# Side-chain changes in a minibinder against a MarR family regulator

Target, a MarR family transcriptional regulator: MKPLTESDRRFIERLGLQAQSEGFSRIAGQIWATLIVSDEPVSSSQLVDTLRVSKASVSTNTCFLERLGIVERRSIPGERQDFFAIRPHPYAALVEGQMKRLEARKEVIAEAKATITNEQTLAKLADLDQFYTLYYESSKDLLKQLRCQIRDHKT

Starting minibinder, 66 residues: SILSNRKKRHKFVILMLYFDIAELALAAANDEDDDDDDDEERRARRQMASNISSFALSELVKLENS

Predicted structure:
Amino acid sequence: MKPLTESDRRFIERLGLQAQSEGFSRIAGQIWATLIVSDEPVSSSQLVDTLRVSKASVSTNTCFLERLGIVERRSIPGERQDFFAIRPHPYAALVEGQMKRLEARKEVIAEAKATITNEQTLAKLADLDQFYTLYYESSKDLLKQLRCQIRDHKT
Amino acid sequence: SILSNRKKRHKFVILMLYFDIAELALAAANDEDDDDDDDEERRARRQMASNISSFALSELVKLENS
Repeated sequence: MKPLTESDRRFIERLGLQAQSEGFSRIAGQIWATLIVSDEPVSSSQLVDTLRVSKASVSTNTCFLERLGIVERRSIPGERQDFFAIRPHPYAALVEGQMKRLEARKEVIAEAKATITNEQTLAKLADLDQFYTLYYESSKDLLKQLRCQIRDHKT
Repeated sequence: SILSNRKKRHKFVILMLYFDIAELALAAANDEDDDDDDDEERRARRQMASNISSFALSELVKLENS
């Protein structure tokens, strides 16, 4: 892991505070920022030392970022501890994951529509289905934009 | 207007993603069943889900008023 500059440390602190203001863990934001400014995978011990937080806190917050699909865990031959990096194209992957959840939700609604006969309930299901359709189609449009940037240029 | 609609739709998707992230935090809280430090951890994850949802709702209100 390369030495962090003062600008790197300021970015890590600022992104942590921004994440906290949005309801996330401050430490999750700090880990995310640390991985952004790092040129190579970062170990759990390096995160503990860099951020001066407990090993348990690093474990909890890396698990959360990994579940979101932003961060991947890597094993390096000859190393005992896990290393973490930003996934390739993580923001497209994040949107893809949510689209799969939307597809599953729409299937649940479709099954319910096939068996439920109460007209007021069916109206509520139609409204929910229309909301999920809007969300799905908007996500698909965003994903197209993210993929177009990747396809047009590699940097 | 079409560009305005697309930009508004993309912001909507980002805010809806916050609600799905809150749901993932709740699911993780329900799955972990370790005795020692998990009650505080589960409570913290539920609090995080609430905080994320409140932020996203506030931003959706702003988006509808824009």

The site is mostly helical. Binder helix 1 runs along target residues from F131 to Q145 and also meets target L94, Q98 and R105. Both binder helices reach a neighboring patch formed by target E22, G23, F24, F64 and L68. All structures and outcomes here are computed predictions, not measurements. The starting design serves as the current lead until a variant surpasses it.

## The patch around target E22 and F24

Trial 1 makes F55→D in binder helix 2, where the phenylalanine rests against target E22. Given this change, the variant is expected to fall short of the current lead in binding. It has no reliably placed complex to inspect. Plausibly, aspartate both gives up the ring's contact surface and repels the target glutamate.

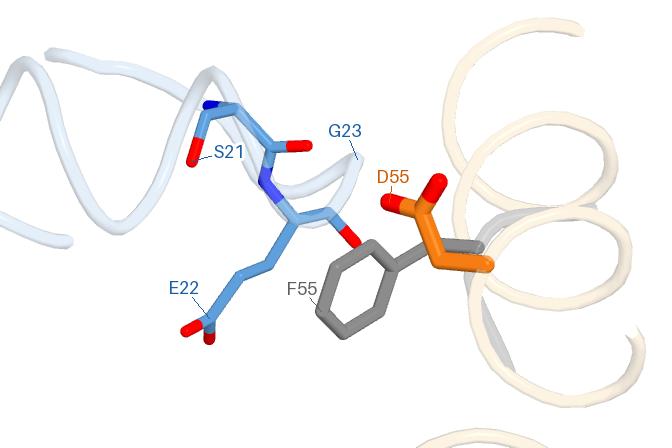
F55→D laid onto the earlier design's pose, with the old side chain gray, the new one orange, and target S21, E22 and G23 blue. These views use one predicted model apiece and draw its polar contacts as dashes; the description keeps to bonds found in a majority of the models.

Trial 2 makes I21→M in helix 1, replacing an isoleucine nestled among target F24, F64 and L68. The predicted effect on binding is neutral, so the current lead stays. Methionine keeps target F24 and L68 but not F64, while binder D20 gains contact with target R101. This nonpolar patch seems to accept either a branched or a flexible hydrophobic side chain.

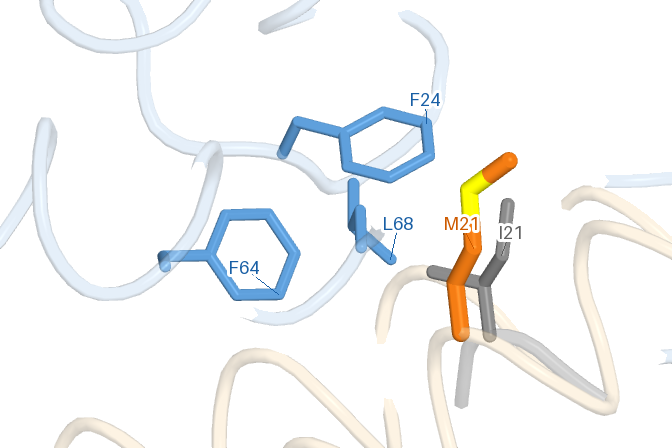
I21→M beside target F24, F64 and L68.

Trial 3 combines I21→V + E41→V. The isoleucine occupies that same patch, and the helix 2 glutamate only grazes target T60. In this variant, modelled binding is weaker than in the current lead, and the binder's placement is uncertain. Valine may be too short to fill the space at position 21, but the two changes cannot be judged separately.

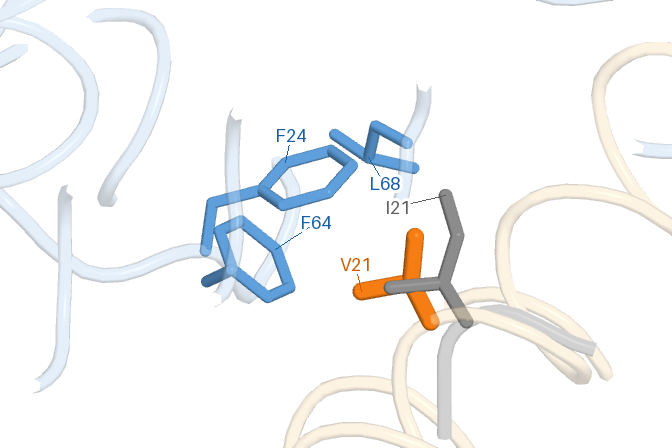
I21→V with target F24, F64 and L68.

Trial 4 pairs H10→Y + Y18→F in helix 1. The histidine hydrogen-bonds to target D141 and touches target L142 and Q145; the tyrosine hydrogen-bonds to target E22 and lies against it and target F24. Incorporating both changes is predicted to reduce affinity, and no dependable pose emerges. Phenylalanine lacks the hydroxyl to bond with target E22, a possible cause, though this trial alone cannot single out either change.

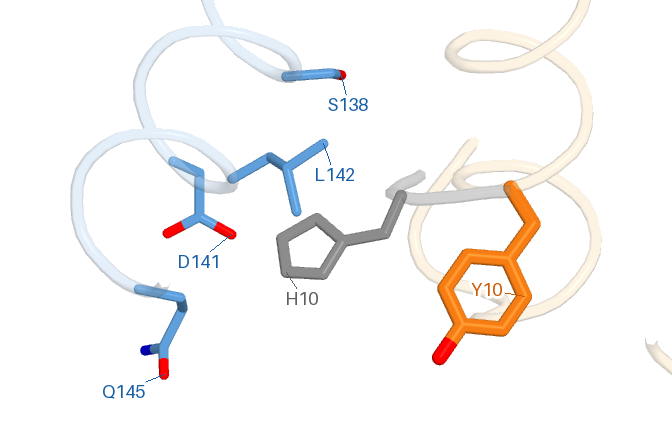
H10→Y laid onto the earlier design's pose, near target S138, D141, L142 and Q145.

## The surfaces around target F64 and F131

Trial 5 makes R45→F in helix 2, where the arginine has no consistent partner on the target. For binding, the change is predicted to be beneficial, and it enters the current lead. The new ring lies against target F64, although binder M48 loses contact with target F24. An aromatic side chain probably covers this nonpolar surface better than a charged, mobile one.

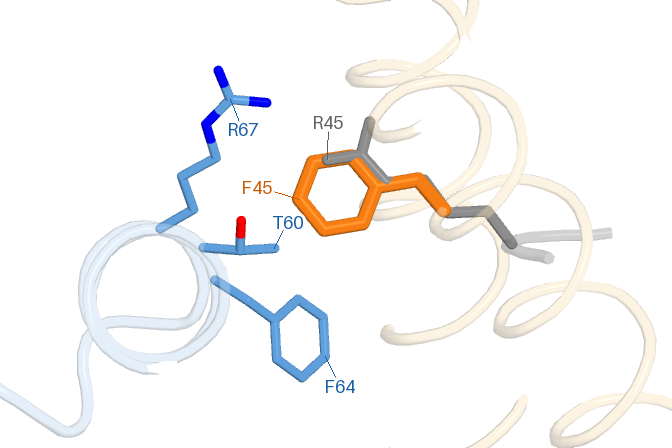
R45→F with target T60, F64 and R67.

Trial 6 makes L3→F in the binder's N-terminal loop, where leucine touches target L134. Given this change, the variant is expected to surpass the current lead by a wide margin, and it is carried forward. Phenylalanine retains target L134 and also reaches target F131 and Y135; elsewhere, binder L24 meets target R67. The larger, flat side chain likely joins an aromatic cluster that leucine cannot span.

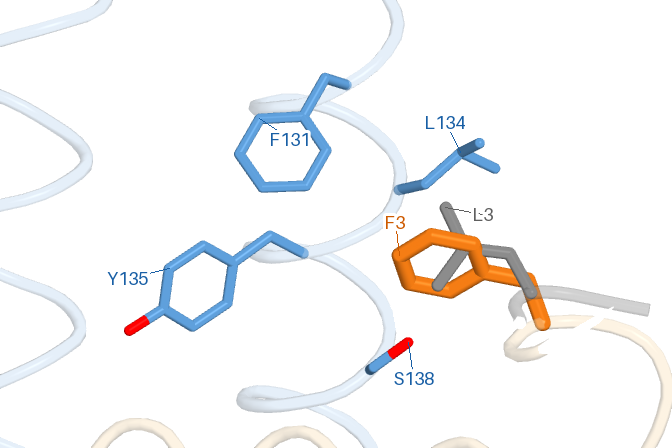
L3→F with target F131, L134, Y135 and S138.

Trial 7 combines D37→L + E41→K. The aspartate, in the loop between the binder helices, makes no lasting target contact, while the glutamate now sits against target T60. The computed effect on binding is favorable, and both changes join the current lead.

Lysine hydrogen-bonds to target S59 and lies along target S59, T60 and C63, whereas leucine only brushes target C63 and R67. Binder D34 and D36 form salt bridges with target R67, which loses its contact with binder L24, and binder F45 adds target C63. Removing negative charge from this very acidic stretch may help the loop settle against the target, but neither change can be credited alone.

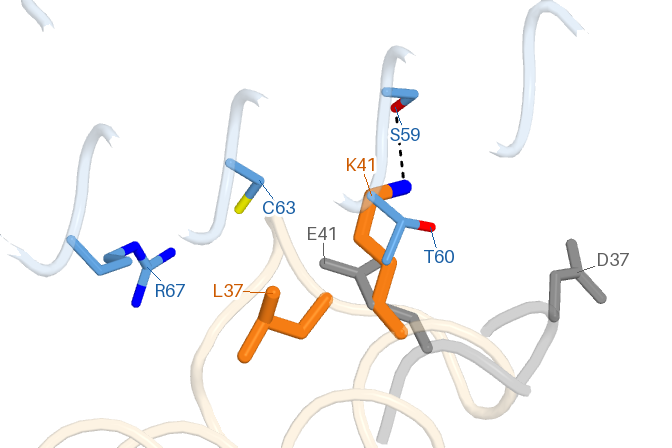
D37→L + E41→K with target S59, T60, C63 and R67, the old binder laid onto the new pose.

## Helix 1 beside target L94 and F64

Trial 8 makes L17→K, replacing a leucine in contact with target L94, V95 and Q98. In this variant, predicted binding is far weaker than in the current lead, which keeps its leucine. Lysine leaves those partners for target Y135, making a hydrogen bond that involves the backbone. Binder F3 loses target L134 and Y135, and binder R6 loses its salt bridge to target D141.

New contacts from binder V13 to target Y135 and binder M16 to target F131, plus a salt bridge from binder D20 to target R105, do not compensate. A charge in this largely nonpolar pocket probably shifts how the helix sits.

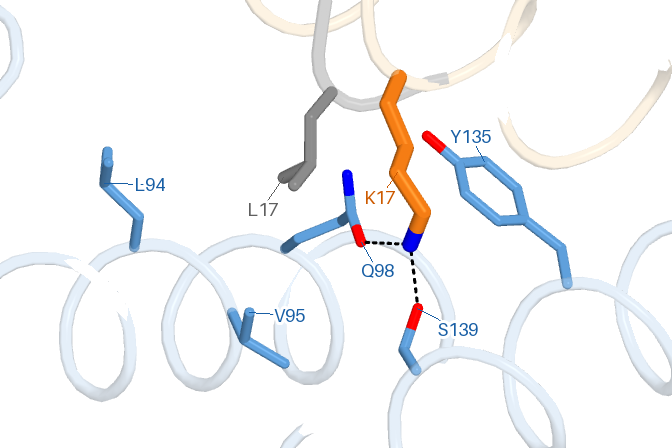
L17→K among target L94, V95, Q98, Y135 and S139.

Trial 9 makes A25→V, where alanine just reaches target F64. Incorporating valine is predicted to leave affinity about the same, so it is not kept. It meets target F64 more fully, and binder L24 regains target R67. With binder F45 already on that ring, extra coverage may add little.

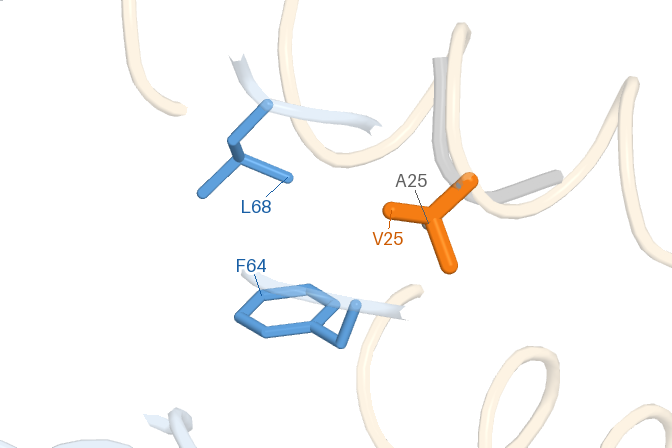
A25→V beside target F64 and L68.

## Helix 2 beside target E22 and G23

Trial 10 makes F55→Y at the ring that leans on target E22. For binding, the change is computed to be neutral, and the current lead stands. Tyrosine keeps the same contact, with no new hydrogen bond. Read alongside trial 1, this suggests that either uncharged ring serves here, while a short acid does not.

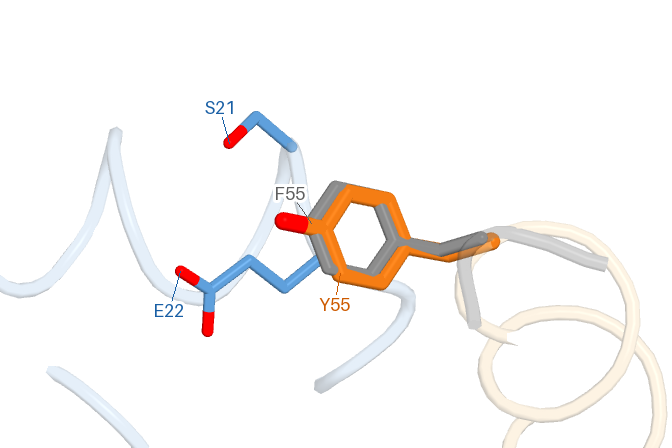
F55→Y beside target S21 and E22.

Trial 11 makes N51→S, where asparagine touches G23 in a target loop. Given this change, the variant is expected to roughly equal the current lead in binding, and it is not adopted. Serine keeps the contact and adds a hydrogen bond to the glycine's backbone. That bond may merely replace one made with water.

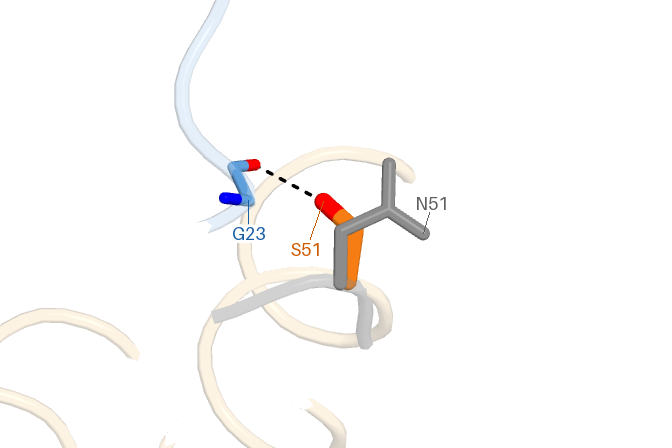
N51→S next to target G23.

## The regions around target D141, E22 and F64

Trial 12 makes H10→Y alone; the histidine now hydrogen-bonds to target D141 and touches target L142. The modelled effect on binding is neutral, so histidine stays. Tyrosine preserves both interactions and also rests against target D141, apparently doing the same job. This points toward Y18→F as the liability in trial 4, although the current lead has changed since then.

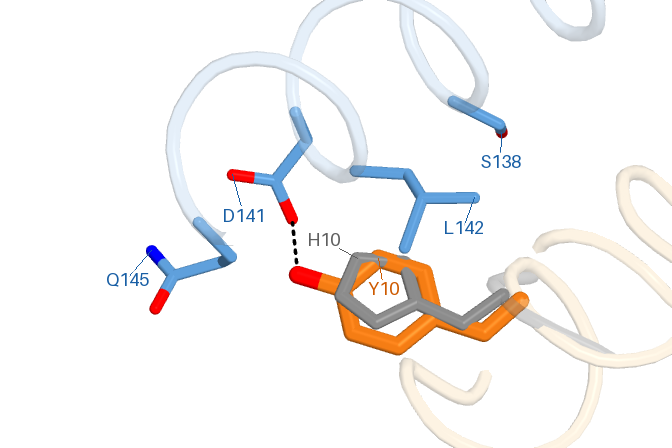
H10→Y with target S138, D141, L142 and Q145.

Trial 13 pairs Y18→S + F45→L. The tyrosine hydrogen-bonds to target E22 and contacts target F24, while the phenylalanine covers target C63 and F64. In this variant, binding is predicted to be much weaker than in the current lead, and the binder cannot be placed with confidence. Losing a ring from each helix likely removes substantial contact surface, but each change's share is unknown.

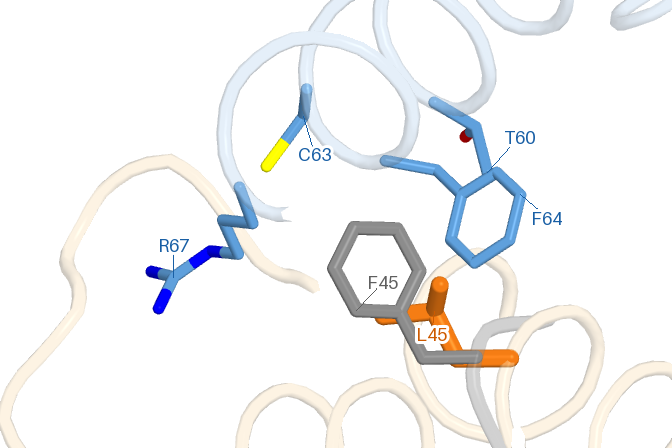
F45→L with target T60, C63, F64 and R67.

Trial 14 makes R6→K in helix 1, where arginine forms a salt bridge with target D141. Incorporating lysine is not expected to alter affinity appreciably, and the current lead holds. Lysine touches target Q145 instead of making the bridge, which suggests that this ion pair is dispensable.

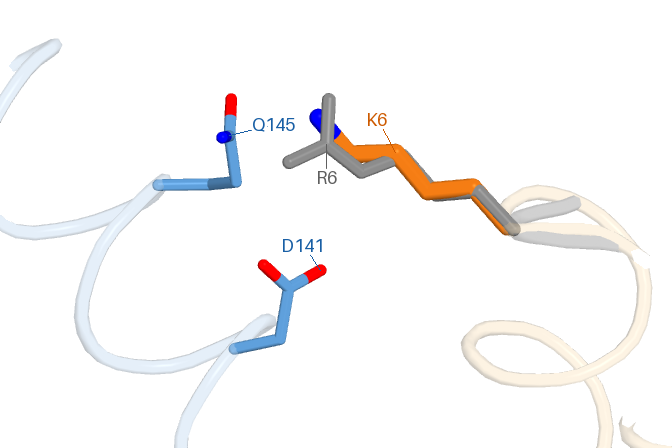
R6→K near target D141 and Q145.

Trial 15 makes A25→M, again replacing the alanine at the fringe of target F64. For predicted binding, the change is neutral, and alanine remains. Methionine lies against target F64, and binder F45 gains target R67. As with valine, there seems to be room for more bulk but little reward for it.

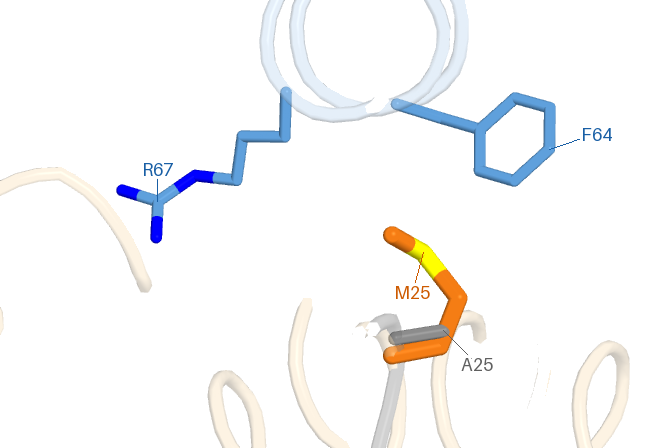
A25→M beside target F64 and R67.

## The contacts with target Q98, Y135 and G23

Trial 16 makes L17→T at the leucine seated against target L94, V95 and Q98. Given this change, the variant is expected to bind about as well as the current lead, which is retained. Threonine only skims target V95 and Q98. Close hydrophobic contact thus appears optional here, and the loss in trial 8 more likely reflects lysine's charge or length.

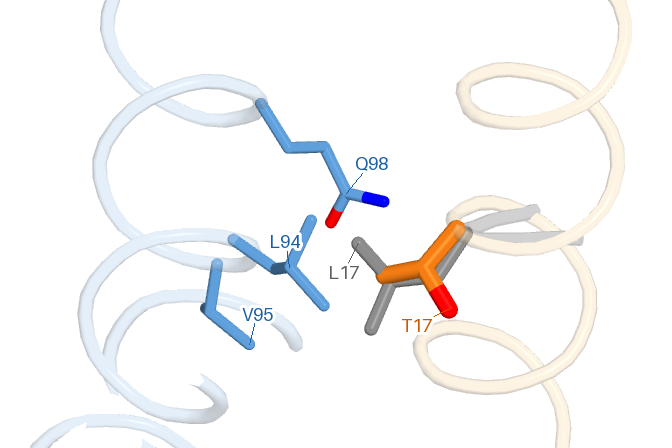
L17→T with target L94, V95 and Q98.

Trial 17 combines M16→Y + N51→L. The helix 1 methionine touches target Y135, and the helix 2 asparagine touches target G23. The predicted effect on binding is detrimental, so neither is kept. Tyrosine holds target Y135 and adds target F131, while leucine still meets target G23. These contacts do not explain the loss, and either change could be responsible.

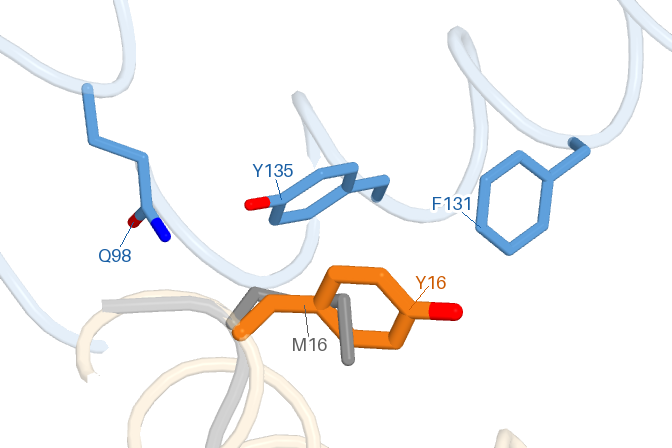
M16→Y with target Q98, F131 and Y135.

## The whole interface

The best design overall comes from trial 7 and carries L3→F + D37→L + E41→K + R45→F. It is predicted to bind far better than the starting design, with a confidently modelled interface.

Final sequence: SIFSNRKKRHKFVILMLYFDIAELALAAANDEDDDDLDDEKRRAFRQMASNISSFALSELVKLENS

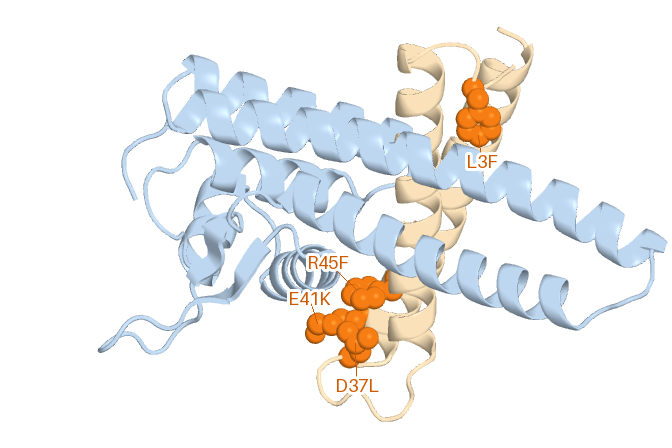
The final complex, with the target pale blue, the binder pale orange, and side chains that differ from the start as orange spheres.

The predictions favor aromatic rings on both aromatic surfaces of this target: binder F3 against target F131, L134 and Y135, and binder F45 against target C63 and F64. Binder F12, V13, M16, L17, I21, M48 and I52 supply further nonpolar contact, with methionine also accepted at position 21. Binder Y18, hydrogen-bonded to target E22, appears worth keeping, though it is only changed in pairs. Binder L37 and K41 are favored together, with the lysine reaching target S59 and the loop's D34 and D36 pairing with target R67.

Several binder positions allow a choice without predicted gain: arginine or lysine at 6, histidine or tyrosine at 10, leucine or threonine at 17, alanine, valine or methionine at 25, asparagine or serine at 51, and phenylalanine or tyrosine at 55. The predictions disfavor lysine at 17, aspartate at 55 beside target E22, and removing the rings at 18 and 45 together, as well as the pairs I21→V + E41→V, H10→Y + Y18→F and M16→Y + N51→L.